# Mutating a minibinder against an mRNA interferase

The target is an mRNA interferase from Actinomycetes.

Target sequence: MSPTVGAAALARGEIWLVDLGDPIGHEAAWRRPALVVSDPRLAAVGLAVVLPITRTRRGYATNVELDGALPVISYVQCEQIRTISTDRAVEVLGRVGPVDLARVDQVLRYLLRL

Starting binder: GIDQKLLDELMDRIDKVAPGLDSFAYISKGNLIVGLSDANNPAEGILRMSTPEDELTREKVDEFIAKVEAVQ

Backbone model:
């Protein structure tokens, strides 16, 4: 199976390994999973909106539990929403199911008052 | 594949040893990757450990925990 998905195809619901390091002050190349929530057409202009994923359960209402998308139960940190350059997207890791994505959408609506 | 019981044990033990750090795990090219980062700065990596996903054994779990203890 080819693991490669083109960087321009960063689609909603995909989990990508992303490099969140700050080039100026934080050059450590520590990569972590993140959920893409933006329209793939944003990737055509070199951007994506992502939510970092952690295994650490903090109990925040803005954290959405994912089951089955990663090797351990993990949490999408919706309050940590950020835009990244697609140059920071390293490798697709998987895809969340529609139920989990809908839960993320619901949390984002509440968080952003949409 | 991964021995899920050992992986779950590893992640639970990491939580106990390093309760103030963020952890995560993923599979890349057949390797289990376990990472730790600063809870207050998710871009700041502290530790990255890897093993082929079918080679996670109790000895490897103990080895990983020793590495986590060393960075505390």
């Amino acid at each position: 199976m080819s693991p490669t998905v083109g960087a321009a195809a960063l689609a909603r619901g995909e989990i990508w390994l992303v490099d969140l390091g700050d080039p100026i002050g934080h050059e450590a190349a520590w990569r972590r999973p993140a959920l893409v929530v933006s329209d793939p057409r944003l990737a055509a202009v070199g951007l994506a909106v992502v939510l970092p994923i952690t295994r650490t359960r903090r109990g925040y209402a803005t954290n959405v539990e994912l089951d089955g998308a990663l090797p351990v139960i993990s949490y999408v940190q919706c309050e940590q929403i950020r835009t990244i350059s697609t140059d920071r997207a390293v490798e697709v890791l998987g895809r969340v199911g529609p139920v989990d994505l809908a839960r993320v959408d619901q949390v984002l609506r509440y968080l952003l008052r949409l | 594949g991964i021995d899920q019981k050992l992986l779950d044990e590893l992640m639970d033990r990491i939580d106990k040893v390093a309760p103030g750090l963020d952890s995560f795990a993923y599979i890349s090219k057949g390797n289990l990757i376990v990472g730790l980062s600063d809870a207050n700065n998710p871009a700041e990596g502290i530790l990255r450990m890897s093993t082929p996903e079918d080679e996670l054994t109790r000895e490897k779990v103990d080895e990983f925990i020793a590495k986590v203890e060393a960075v505390q």

Every structure and outcome here is a computed prediction, and none rests on measurement.

## Round 1

The binder receives L to K at position 7, D to S at position 15 and E to P at position 44. In its first helix, L7 rests against target P71 and V72, and D15 forms a salt bridge with target R55. Its loop residue E44 grazes target W30.

The predicted effect on binding is unfavorable, and the starting design remains the baseline. K7 only brushes the residues that leucine covered, while S15 and P44 have no lasting partner. Weaker nonpolar packing and the missing charge pair probably outweigh the contacts gained elsewhere.

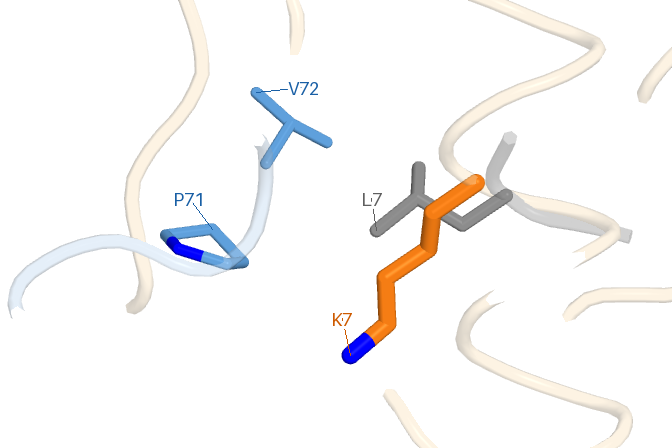
L to K at position 7 beside target P71 and V72, with the old side chain gray, the new one orange and target residues blue. Here and below, any dashes link polar atoms that lie close in one sampled model; the text counts only contacts that most of the models share.

## Round 2

The only mutation is A to D at position 43, in a binder loop where alanine lies against target L20.

This mutation raises predicted affinity, and the variant becomes the baseline. D43 keeps the contact with target L20 and adds a salt bridge to target R82. The likely advantage is that a short side chain can engage the arginine without giving up the neighboring leucine.

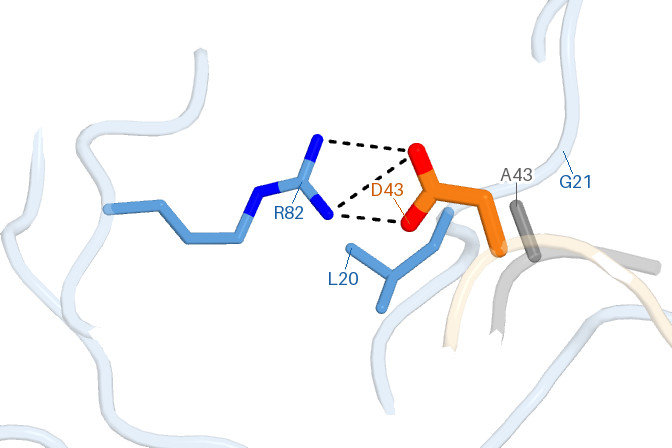
A to D at position 43, with target L20, G21 and R82.

## Round 3

This round pairs Q to M at position 4 with I to L at position 27. Both old residues meet target P71: Q4 hydrogen-bonds to its backbone from the first helix, and I27 packs against it from the first strand.

As a result, predicted affinity is lost, and the baseline stands. Both replacements merely skim target P71, and binder D43 loses target L20 and R82. Methionine cannot donate glutamine's hydrogen bond, and leucine branches differently from isoleucine, so either could spoil the fit.

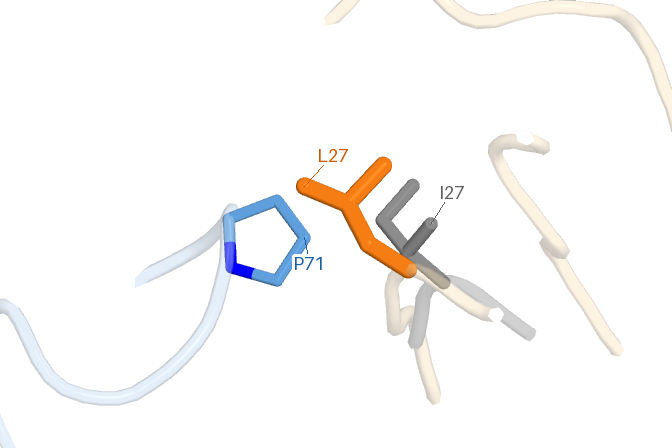
I to L at position 27, next to target P71.

## Round 4

The mutations are D to Q at position 15, A to F at position 25 and D to L at position 43. Binder D15 and D43 pair with target R55 and R82, respectively, while A25 in the first strand touches target V72.

The variant is predicted to be a far weaker binder than the baseline and is dropped. It has no reliable placement on the target, so its contacts cannot be read. Removing the salt bridges and forcing a ring into an alanine's space are both plausible causes.

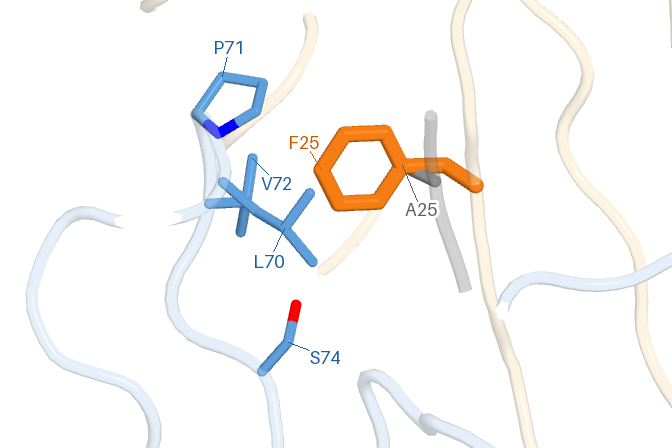
A to F at position 25, with target L70, P71, V72 and S74.

## Round 5

Next come A to K at position 39, N to D at position 40 and R to Q at position 48. In a binder loop, A39 lightly touches target R58 and Q80, and N40 has no steady partner. R48, in the third strand, lies on target A28 and A29.

Engineered into the baseline, these mutations tighten predicted binding, and all are carried forward. K39 packs against target R58 and hydrogen-bonds to it through its own backbone, Q48 settles on target W30, and D40 stays unengaged. Either new contact may help, though no mutation can be credited separately.

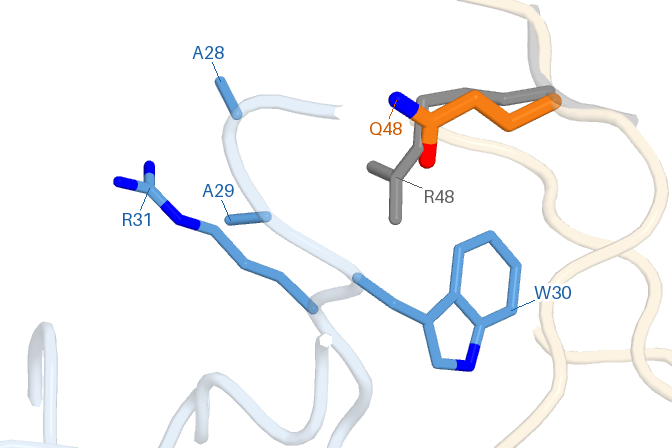
R to Q at position 48, with target A28, A29, W30 and R31.

## Round 6

This variant carries Y to E at position 26, S to P at position 37 and K to Y at position 39. Y26, in the first strand, covers target L17, P33 and L93. S37, in the second, touches target W30 and hydrogen-bonds to target R32, while K39 meets target R58.

Grafting these onto the baseline greatly loosens its modelled grip, and none is kept. The binder shifts to another pose, with E26 and P37 grazing target R55 and Y39 lying on target L17, R31, R32 and P33. The new tyrosine thus takes over part of the old one's site, suggesting that this patch favors a ring. Proline may also disrupt the strand.

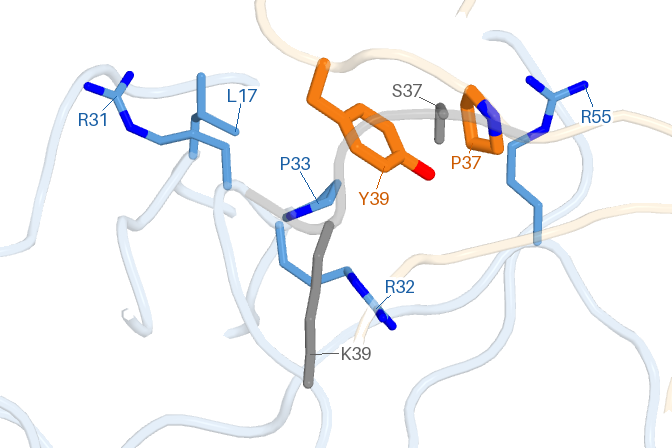
K to Y at position 39 and S to P at position 37, with the old binder laid onto the new pose beside target L17, R31, R32, P33 and R55.

## Round 7

The mutations are Y to K at position 26 and K to E at position 39. They replace the ring on target L17, P33 and L93 and the lysine beside target R58.

For binding, the pair is computed to be strongly unfavorable, and the baseline holds. No dependable bound arrangement emerges. A reasonable inference is that a charged amine suits the nonpolar patch poorly, although the change at position 39 may contribute.

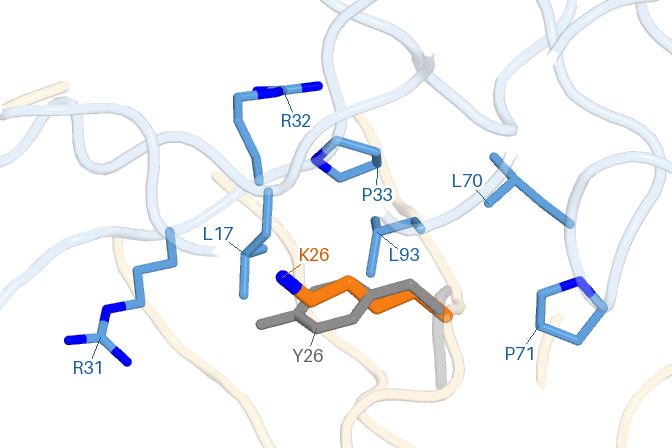
Y to K at position 26, laid onto the earlier design's pose among target residues including L17, P33 and L93.

## Round 8

This round makes L to M at position 36, D to E at position 43 and I to L at position 46. Binder strand residues L36 and I46 skim target W30, and D43 engages target L20 and R82.

Together the mutations lower predicted affinity and are set aside. L46 now packs against target W30, but M36 and E43 hold no stable contact, and binder P42 loses target R32. Glutamate preserves the charge, so its extra length may be what unsettles this loop.

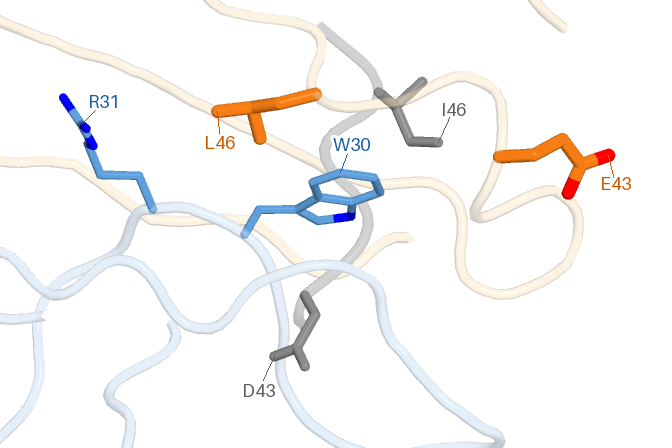
D to E at position 43 and I to L at position 46, with the old binder laid onto the new pose near target W30 and R31.

## Round 9

The single mutation is L to I at position 36, where the second strand makes glancing contact with target W30.

Predicted affinity is neither appreciably gained nor lost, so the baseline keeps leucine. Isoleucine touches target W30 just as lightly, and such a marginal contact probably cares little about branching.

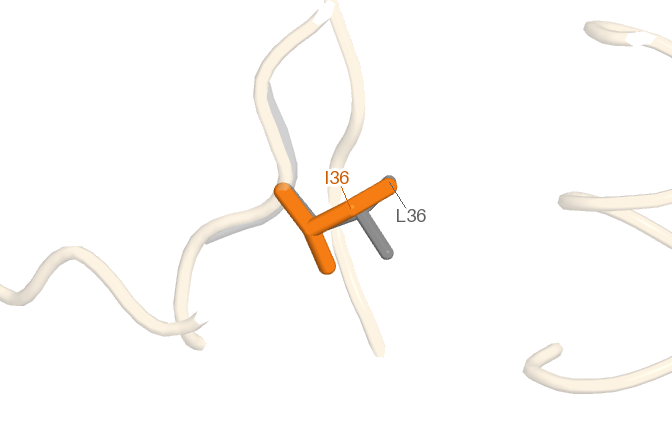
L to I at position 36, with no target residue close enough to be drawn.

## Round 10

The binder receives D to Y at position 15, Y to Q at position 26 and P to E at position 42. D15 pairs with target R55, and Y26 covers the patch around target L17. Loop residue P42 packs against target R32, P52 and Q80, and its backbone hydrogen-bonds to target W30 and R32.

This variant is expected to bind far more weakly than the baseline and is discarded. Its position on the target is uncertain. Each mutation removes a well-engaged side chain, so the damage may be shared.

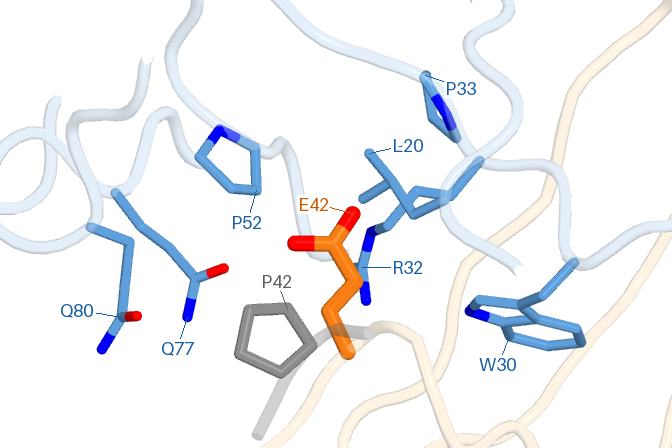
P to E at position 42, laid onto the earlier design's pose among target residues including W30, R32, P52 and Q80.

## Round 11

Here K to E at position 39 accompanies L to W at position 47. K39 lies along target R58, and L47, in the third strand, brushes target W30.

Introduced into the baseline, the pair loosens predicted binding and is not retained. E39 forms a salt bridge with target R58, but W47 finds no steady partner and binder P42 stops packing against target R32. An exposed charge pair may repay little of the cost of shedding water, and the bulky tryptophan could carry its own penalty.

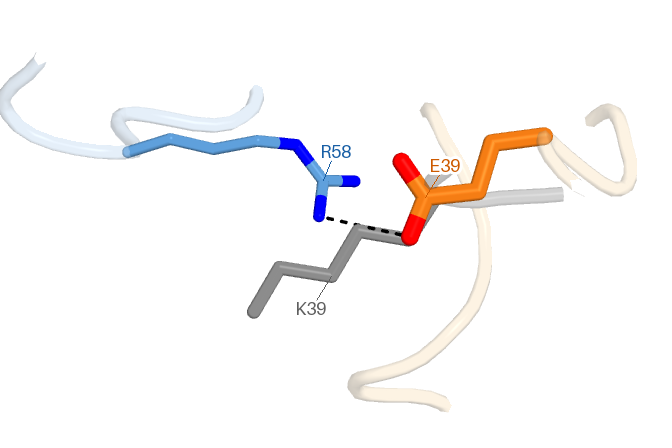
K to E at position 39, beside target R58.

## Round 12

The mutations are M to L at position 11, S to Y at position 28 and D to M at position 43. Helix residue M11 rests on target R55, strand residue S28 hydrogen-bonds to target E91, and D43 engages target L20 and R82.

Grafting them onto the baseline leaves its modelled grip about the same, and they are not adopted. L11 packs against target R55 and V72, Y28 against target L17 and E91, and M43 against target L20 and R82. New packing seems to offset the lost polar bonds and some packing lost elsewhere. In this combination, position 43 can evidently do without a charge.

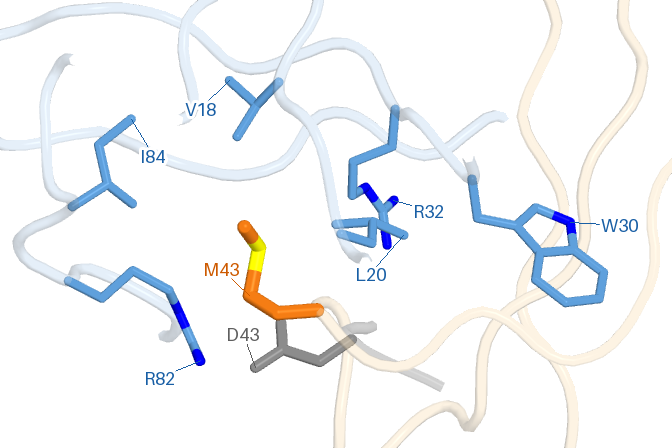
D to M at position 43, among target residues including L20 and R82.

## Round 13

This round combines D to L at position 8 with F to M at position 64. D8, in the first helix, grazes target V72, while F64, in the second, has no steady target contact.

The predicted effect is favorable, and both mutations join the baseline. L8 still only grazes target V72, and M64 remains unengaged. Elsewhere, binder D22 gains a salt bridge to target R32 and a hydrogen bond to target T54, while binder D12 and A25 lose target R55 and V72, respectively. The mutated residues' own contacts do not explain the gain.

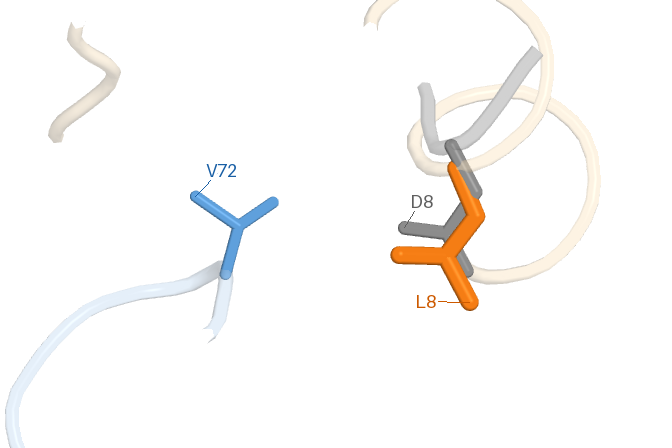
D to L at position 8, near target V72.

## Round 14

The binder receives G to D at position 20, K to P at position 39 and R to Q at position 58. Its loop residue G20 and second-helix residue R58 have no lasting target contact, and in this baseline K39 only skims the target's R58.

These mutations keep predicted affinity roughly unchanged, and the baseline stays. P39 packs against target R58, while D20 and Q58 remain unengaged. The added packing may be balanced by losses elsewhere, including hydrogen bonds from binder Q4 to target P71 and from binder S23 to target T56.

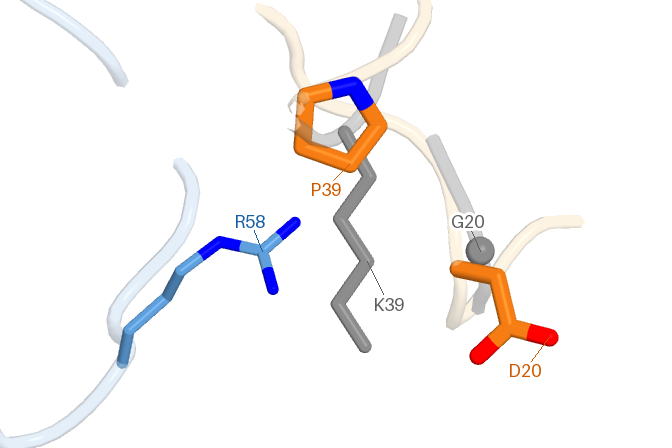
K to P at position 39 and G to D at position 20, with target R58.

## Round 15

The mutations are I to F at position 27, G to V at position 45 and L to V at position 47. I27 sits against target P71, while loop residue G45 and strand residue L47 lightly touch target W30.

As a result, much predicted affinity is lost, and the variant is dropped. F27 still meets target P71, V45 packs against target A29 and W30, and V47 has no steady partner. However, binder F24 and S37 lose target W30, and binder D22 loses its salt bridge to target R32. A side chain at position 45 may displace more useful contacts or strain a loop suited to glycine.

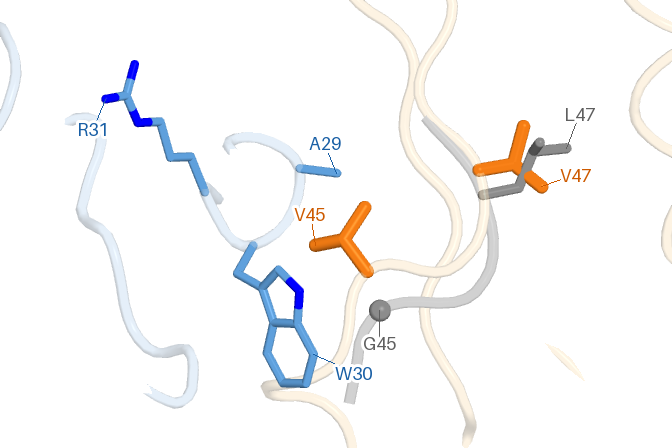
G to V at position 45 and L to V at position 47, with target A29, W30 and R31.

## Round 16

This variant has Y to R at position 26 and G to E at position 45. Y26 covers target L17, P33 and L93, and G45 lies at the edge of target W30.

It is predicted to be a much weaker binder than the baseline, which is retained. The binder adopts a different pose, with R26 just reaching target P98 and E45 making no stable contact. A charge on the nonpolar patch, the loss of glycine or both probably make the earlier pose untenable.

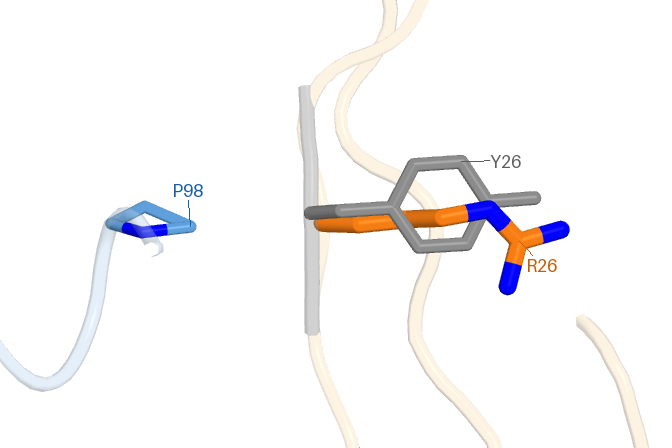
Y to R at position 26, with the old binder laid onto the new pose near target P98.

## The resulting design and the target's preferences

The best design overall comes from round 13: GIDQKLLLELMDRIDKVAPGLDSFAYISKGNLIVGLSDKDNPDEGILQMSTPEDELTREKVDEMIAKVEAVQ

It carries D to L at position 8, A to K at position 39, N to D at position 40, A to D at position 43, R to Q at position 48 and F to M at position 64. It is predicted to bind far better than the starting design, and its interface is modelled with confidence.

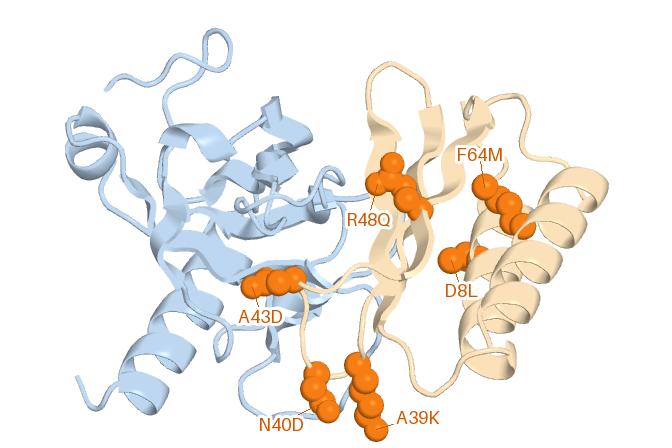
The final complex, with the target pale blue, the binder pale orange and side chains that differ from the start as orange spheres.

The predictions favor an interface built on the binder's first strand. S23 hydrogen-bonds through its backbone to target T54, R55 and T56, and aromatic F24 packs against target W30, R32 and P33. Acidic D22 pairs with target R32 and R58. These positions are never mutated, so their importance is inferred from contacts alone. Further along, the preference appears to be for a ring at position 26 over target L17, P33 and L93, and for isoleucine at position 27 against target P71. S28 adds a hydrogen bond to target E91 that seems replaceable.

In the first helix, the favored designs keep a hydrogen-bond donor at position 4 for the backbone of target P71, nonpolar side chains at positions 7 and 11, and an acid at position 15 facing target R55. Around target W30 and R32, they keep a small polar residue at position 37, proline at 42 and glycine at 45. Position 43 does best when it reaches both target L20 and R82. Aspartate there is the only gain traced to a single mutation, though methionine is tolerated in combination.

The predictions disfavor variants that put a charged or amide side chain at position 26, add bulk at 25, replace glycine at 45 or remove the acid at 15, although each of these is tested only alongside other mutations. They also suggest caution toward any new contact, even a salt bridge, that comes with the loss of established packing around target W30 and R32.